Point mutations in a minibinder against bacterial ribose-5-phosphate isomerase A

The target was bacterial ribose-5-phosphate isomerase A, an enzyme of the pentose phosphate pathway. Its site comprised the C-terminal strands and tail, together with a neighboring helix and loops.

Target sequence: MPEPDLVAQKRAAARAAVAYVEMGMVVGLGSGSTAEIAFALLAERIAEGLNITGVPSSNRTAKIAASLGIPLLEHPGEATHADLYIDGADEATENLCLIKGGGGALTREKIIASISETVIIIADSSKLKDKLGAFPLAVEVLPYGWRAAADAISELGAAQVVQRSADKNGAPYITDNGNYILDCHFGVIDEPAGLSRELNSIPAVVENGIFEAHCDLLLIGRADGGVDEYIDHLGRVSK

Starting minibinder, 81 residues: SLELLGYVEVTDVMDREIKRRLGLTDEDEEEIAEVRKRIAKGYLKFNAEARRRGGDTPEEAREALRRIIEKVIEEVKRERQ

A model of the two together, with the target as the first chain:
């Protein structure tokens, strides 16, 4: 059986999202391989005269965007508004609930989502799930107190809590914020909003990878080259 | 209801309605996609405004989507004539 072309699906979704970018926008720039495809497409439009200002969700994204000629906000950590935010996800449901954090940028991603007028999530079809939880849930924690946080997360029902490693030497992964990531295996997450609140009540926890009220439009690339669109029309309370 | 269970199914119904109302066929994929995008933009704007008001009920959101669809369809009909 031939492997599905997930890159083509990512590109289809990314192309659909970039079509929402308009002259003069402040655009939040996501992290990860799907977001990077959108940056390449956005850079093509910029070369053709599109004028936008990017707000990067990570140091890596800032470097990639700069190398592609995407203008960046001078002090992105001081941004209080974006018109549009485009990013990927590790899992998404048709109800626009997400898991993010595989790349370690979840906290800045959530901050940018919270200040964005519209949040568009792009993904290939393998990311669409009936329920969240097959992908481990990333939780960003302060180095101070990280073991106590791991124990508290286990008490919430995680079968396994793993401190993310940076490399083959076993050194801990360090986020752009100077913190650790705990990769948490909850299995199927039936109540994402509730779990997210419980995680964030743990003192050493900075943020978690559940994005339950942060996506306005989900674009899923299909194998046939089309794009499935999921729009929040349930009247959800946002940020 | 089906709009709560899967937007893919709602998208198929929406595309069928767009084709029916505008006299388009499967060969008009680009125009259908453009109409769908206009509807999506209208709803995204509505949703952002609703968040500033503290949100909407599911019934209010569904009614708003219906109105946006009708408005866009009427606009496109006028443009084609």
């Amino acid at each position: 059986m031939p492997e599905p072309d997930l890159v083509a699906q990512k590109r289809a979704a990314a192309r659909a999202a970039v079509a929402y970018v308009e002259m003069g926008m402040v655009v939040g720039l996501g992290s990860g391989s799907t977001a990077e495809i959108a940056f390449a497409l956005l850079a093509e439009r910029i070369a053709e005269g599109l004028n936008i200002t990017g707000v990067p969700s990570s140091n890596r994204t800032a470097k990639i965007a700069a190398s592609l000629g995407i203008p960046l906000l001078e002090h992105p950590g001081e941004a209080t508004h974006a018109d549009l935010y485009i990013d990927g996800a590790d899992e998404a449901t048709e109800n626009l609930c997400l898991i993010k954090g595989g790349g370690g940028a979840l906290t800045r991603e959530k901050i940018i989502a919270s200040i964005s007028e519209t949040v568009i999530i792009i993904a290939d079809s393998s990311k669409l799930k009936d329920k969240l939880g097959a992908f481990p849930l990333a939780v960003e924690v302060l180095p101070y107190g990280w073991r106590a946080a791991a124990d508290a997360i286990s008490e919430l029902g995680a079968a396994q809590v793993v401190q993310r490693s940076a490399d083959k030497n076993g050194a801990p992964y360090i986020t752009d914020n100077g913190n650790y990531i705990l990769d948490c295996h909850f299995g199927v997450i039936d109540e994402p909003a509730g779990l997210s609140r419980e995680l964030n009540s743990i003192p050493a926890v900075v943020e978690n990878g559940i994005f339950e009220a942060h996506c306005d439009l989900l674009l899923i690339g299909r194998a046939d080259g089309g794009v499935d669109e999921y729009i929040d029309h349930l009247g959800r309370v946002s940020k | 209801s089906l709009e709560l269970l899967g937007y893919v199914e709602v998208t198929d119904v929406m595309d069928r309605e767009i084709k029916r109302r505008l006299g388009l066929t499967d060969e008009d994929e680009e125009e259908i996609a453009e109409v769908r995008k206009r509807i999506a933009k209208g709803y995204l704007k509505f949703n952002a405004e609703a968040r500033r008001r503290g949100g909407d009920t599911p019934e209010e959101a569904r009614e708003a989507l219906r109105r946006i669809i009708e408005k866009v369809i009427e606009e496109v009909k006028r443009e084609r004539q």

All structures and outcomes were in silico predictions, with binding judged from a modelled interface and never measured. Each variant was made from, and compared with, the running best.

L5R, near the binder's N-terminus, was predicted to leave binding essentially unchanged. Leucine had no stable target contact, and arginine only grazed target I231 and H233.

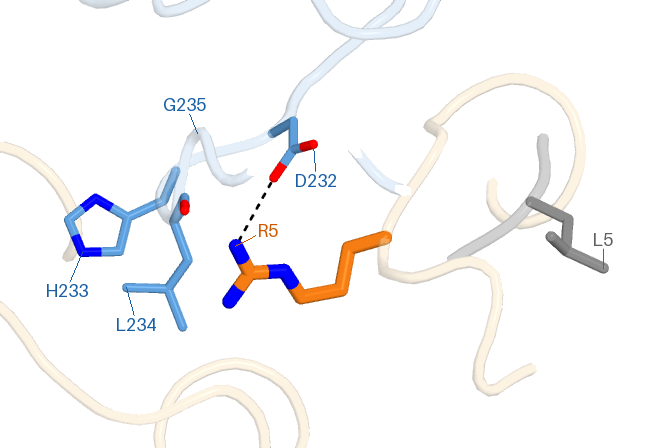
L5R near target D232, H233, L234 and G235, with the old side chain gray, the new one orange and target residues blue. The close-ups each come from a single predicted structure, whose polar contacts are dashed; the text goes by what most predictions agree on, which may be fewer bonds.

G54Y, in the loop after binder helix 2, was predicted to weaken binding. Glycine had lain at the edge of target V237, whereas the tyrosine variant could not be placed reliably. The loop may have needed glycine's small size or backbone freedom.

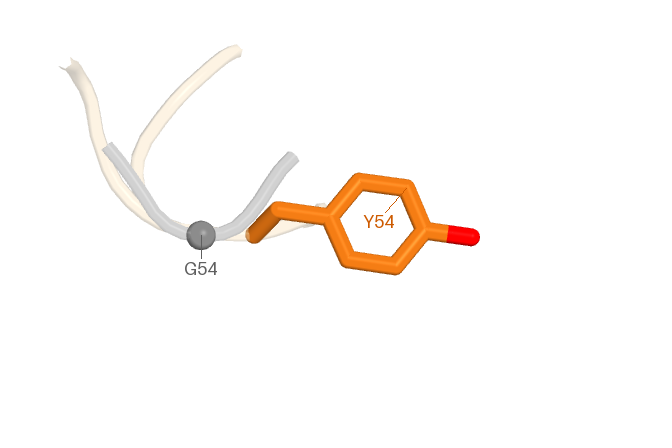
G54Y, with no target residue close enough to be drawn.

Predicted binding stayed about level with E3F. This N-terminal binder position went from a marginal contact with target H233 to no lasting contact, leaving the aromatic ring without a partner.

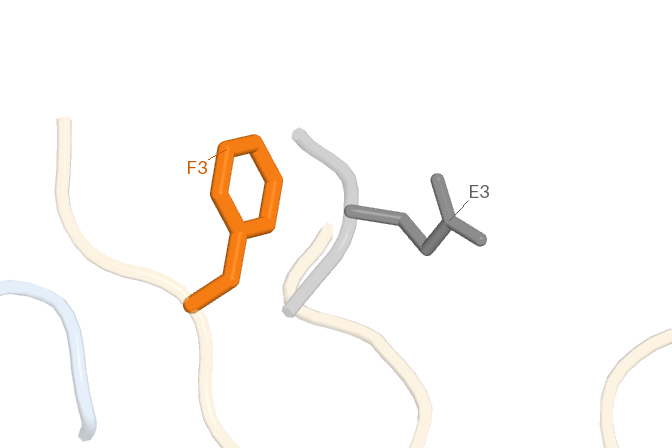
E3F, with no target residue within drawing range.

N47Y, in binder helix 2, was predicted to diminish binding sharply. Asparagine had hydrogen-bonded to target D216, and with tyrosine the binder's placement became uncertain. A bulky ring probably did not fit this compact polar site.

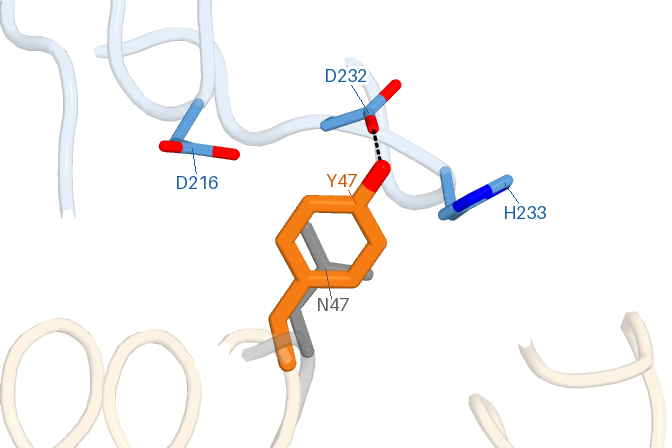
N47Y with target D216, D232 and H233.

Y7P, in binder helix 1, was predicted to strengthen binding and became the running best. Tyrosine had only skimmed target E94, Y230, I231 and H233, while proline sat against L96, Y230 and I231. Its compact ring, well tolerated at the start of a helix, apparently suited this hydrophobic patch. Binder V10 and K37 also gained contacts with target H233 and A19, respectively.

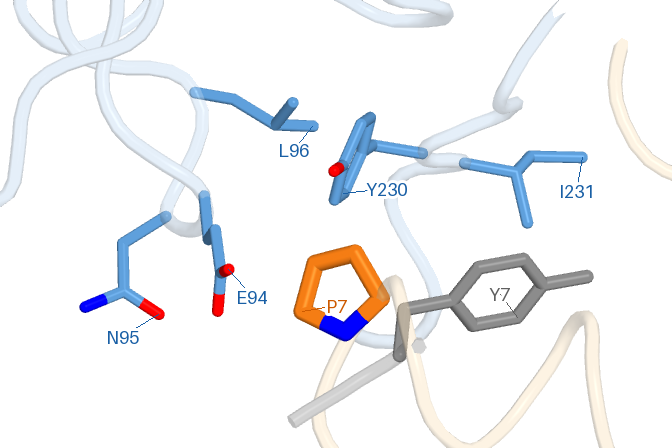
Y7P with target E94, N95, L96, Y230 and I231.

D56A, in the loop between binder helices 2 and 3, was predicted to boost binding greatly and was carried forward with Y7P. Aspartate had made no persistent contact, but the alanine backbone hydrogen-bonded to the backbone of target V237 and K239. Binder A50 also met target V237, and binder P58 met target L234. Because the new bonds involved only the main chain, alanine may have acted by letting the loop lie along the target's tail.

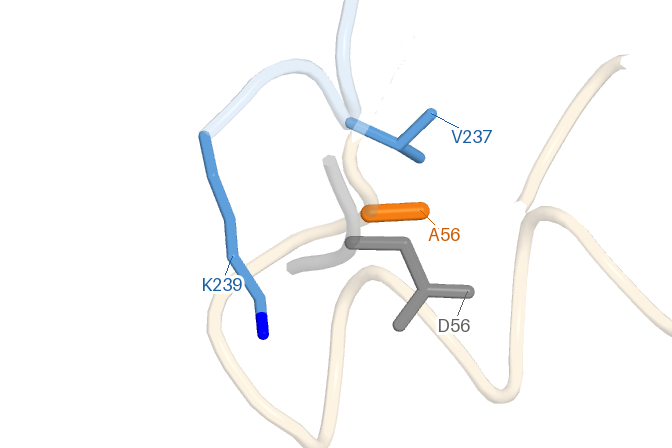
D56A with target V237 and K239.

In binder helix 2, K41L was predicted to weaken binding substantially. Leucine preserved the packing against target Y20 but lost the salt bridge to target E22. Lysine evidently contributed through its charged tip, which hydrocarbon alone could not replace.

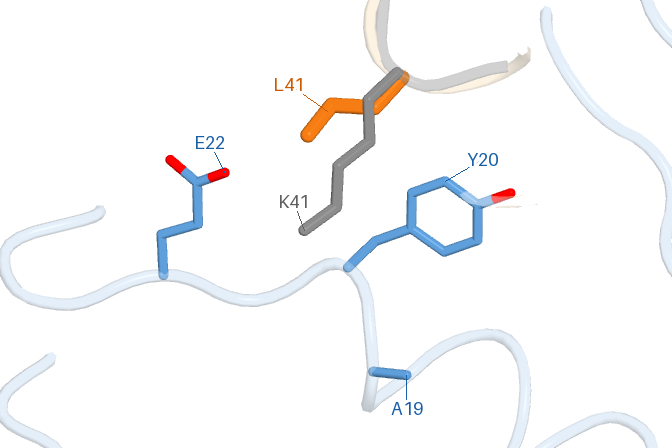
K41L with target A19, Y20 and E22.

Much weaker binding was predicted for R36Q, also in helix 2. The salt bridge to target E229 dwindled to a glancing contact, suggesting that a neutral amide was a poor substitute for the charge. Binder Y43 also lost its hydrogen bond to target H233, and binder A61 its contact with target L234.

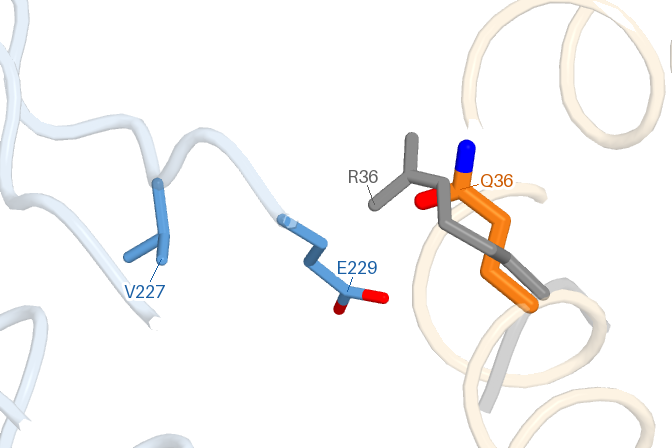
R36Q with target V227 and E229.

R52K, at the end of binder helix 2, made little difference to predicted binding, and arginine was retained. Both residues formed a salt bridge with target E117, so either positive group seemed adequate.

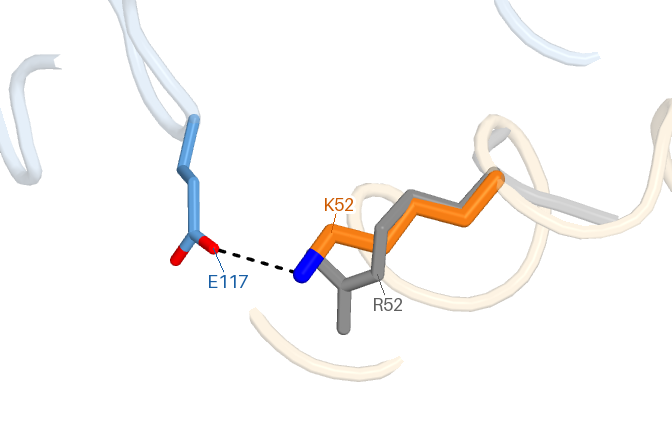
R52K with target E117.

V8G, in binder helix 1, was predicted to boost binding, making Y7P+V8G+D56A the running best. Valine had rested on target Y230, whereas glycine only brushed E229 and Y230. However, binder P7 gained a main-chain hydrogen bond with target I231, and binder K37 regained a contact with target A19 that had lapsed with D56A. Removing the side chain plausibly let the neighboring backbone approach the target strand.

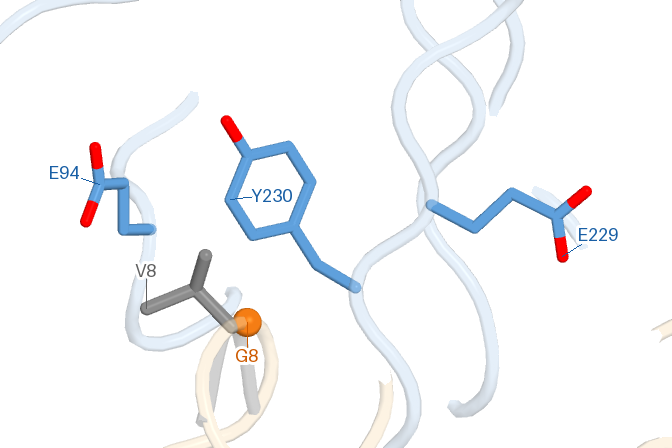
V8G with target E94, E229 and Y230.

L44I, in binder helix 2, was predicted to diminish binding greatly. Leucine had reached target Y20, T118, D216, L217 and I231, of which isoleucine kept only T118 and L217. Binder V10, T11 and K37 lost contacts as well. Since the two residues are isomers, branching next to the backbone was the likely cause of the poorer fit.

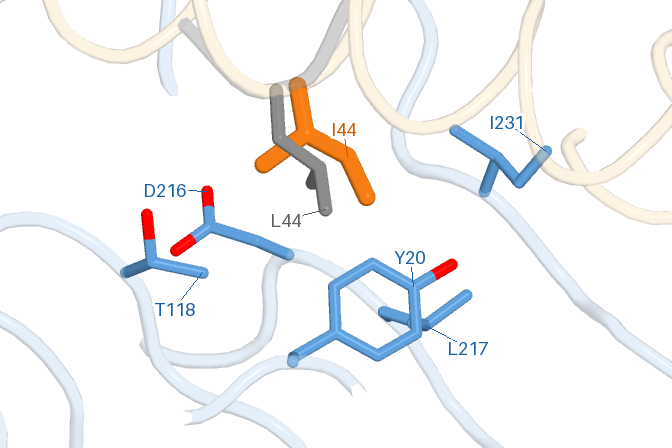
L44I with target Y20, T118, D216, L217 and I231.

At the adjacent binder position, Y43R was predicted to weaken binding markedly. Arginine retained the contact with target I231 and a hydrogen bond to H233, but not the ring's packing against that histidine. Binder P7 lost its backbone bond to target I231 and its contacts with N95 and L96, although binder A48 gained one with target E117. The aromatic ring may thus have helped seat helix 1 too.

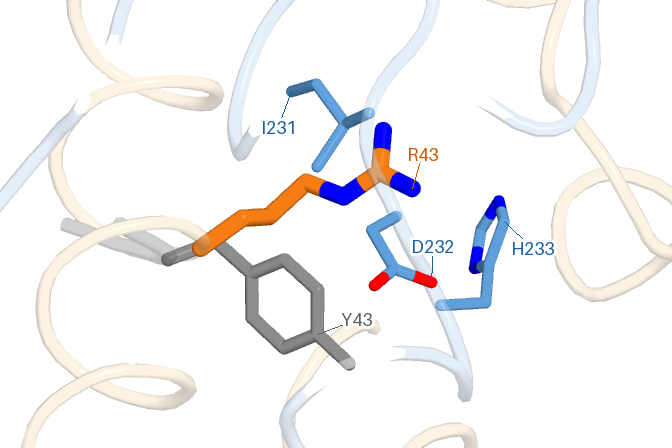
Y43R with target I231, D232 and H233.

G55D, in the loop after binder helix 2, was predicted to diminish binding. Glycine's light contacts with target V237 and K239 disappeared, as did the backbone bonds from binder A56 to those residues. Aspartate perhaps disfavored the loop shape needed for that pairing.

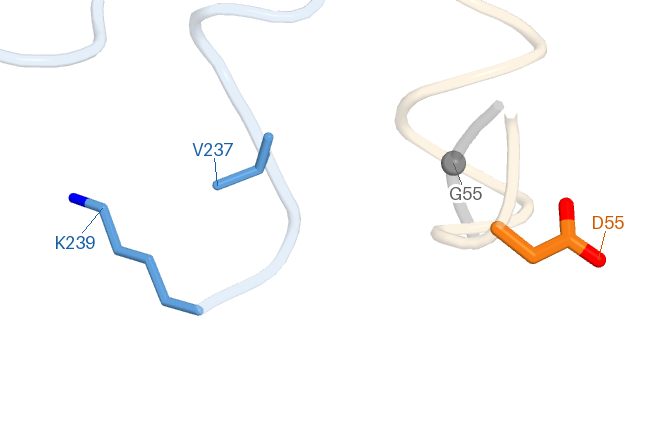
G55D with target V237 and K239.

Restoring tyrosine in binder helix 1, P7Y, was predicted to weaken binding. The larger ring touched target E94, N95, L96, D232, H233 and G235, but gave up proline's packing against Y230 and I231 and its backbone bond to I231. A close fit to the strand appeared to matter more than the spread of contacts.

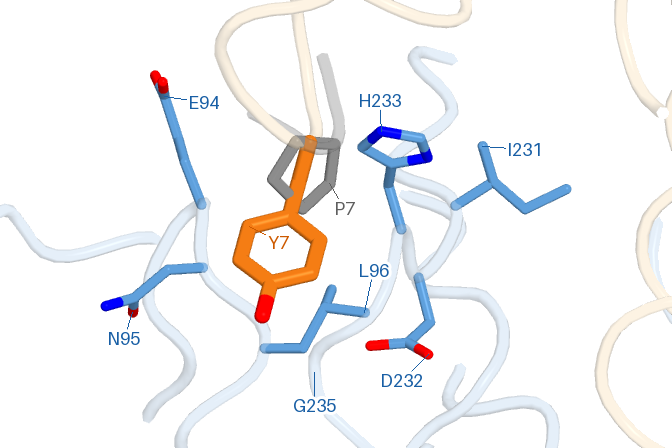
P7Y with target E94, N95, L96, I231, D232, H233 and G235.

A large loss of binding was predicted for A48K, in binder helix 2. Alanine had scarcely reached target E117; lysine lay against it without forming a salt bridge, and the binder shifted. Binder R51 gained a salt bridge to target D232 but lost its hydrogen bond to the E117 backbone, while binder A50 left target V237. There was probably too little room for a long side chain, even one of complementary charge.

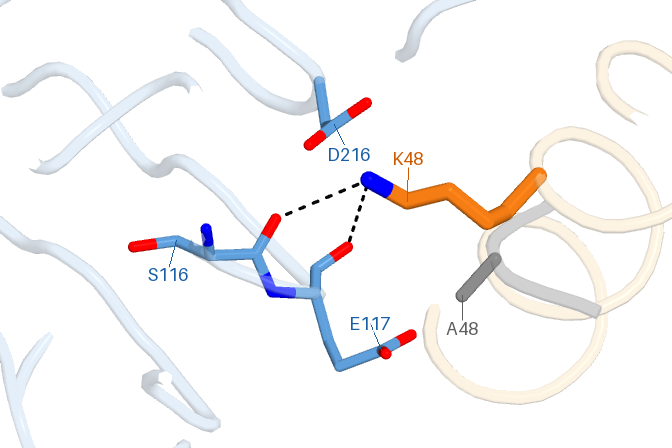
A48K with target S116, E117 and D216.

E29Q, early in binder helix 2, left predicted binding about the same and was not kept. The salt bridge to target R222 vanished, along with the contact between binder K37 and target A19, while binder L2 gained a hydrogen bond to target H233. The bridge either contributed little or was compensated for.

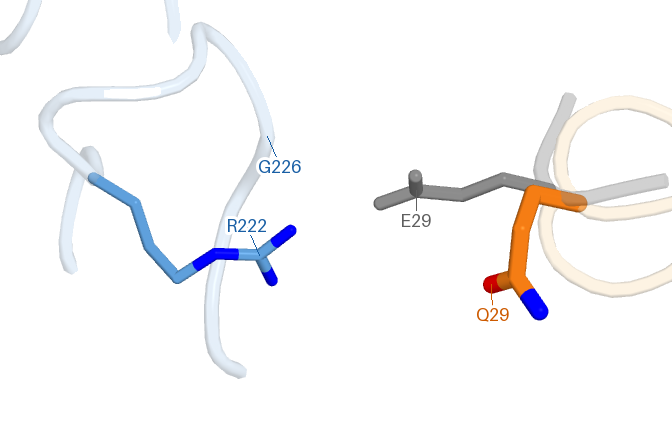
E29Q with target R222 and G226.

The best design overall was Y7P+V8G+D56A, which had a confidently modelled interface and was predicted to bind far more strongly than the start.

Final sequence: SLELLGPGEVTDVMDREIKRRLGLTDEDEEEIAEVRKRIAKGYLKFNAEARRRGGATPEEAREALRRIIEKVIEEVKRERQ

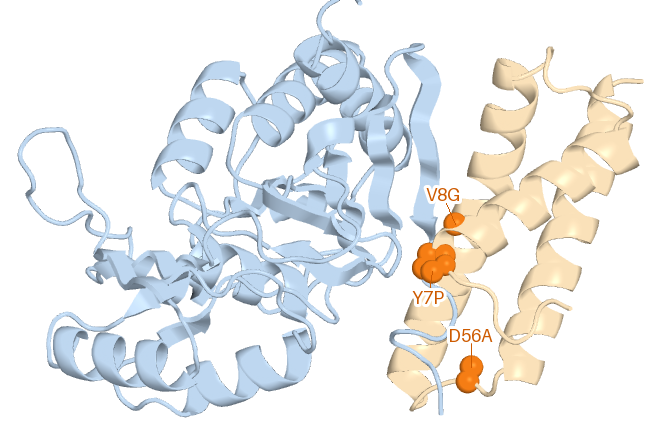
The final complex, with the target pale blue, the binder pale orange and the side chains that differ from the start as orange spheres.

Taken together, the predictions favored an interface carried by binder helix 2. It called for leucine at 44 against target Y20, T118, L217 and I231, an aromatic ring at 43 against target I231 and H233, and a compact polar residue at 47. Positive charges were favored at binder positions 36 and 41, opposite target E229 and E22, while arginine and lysine served about equally at 52, opposite target E117.

On either side of this core, the predictions favored small binder residues that allowed backbone pairing: P7 and G8 beside the target strand bearing I231, and G54, G55 and A56 beside the target's tail. They disfavored bulk at binder positions 7, 47, 48 and 54, beta-branching at 8 and 44, aspartate at 55 and 56, arginine at 43, and loss of charge at 36 or 41. Binder positions 3, 5 and 29 were largely indifferent to the mutations tried.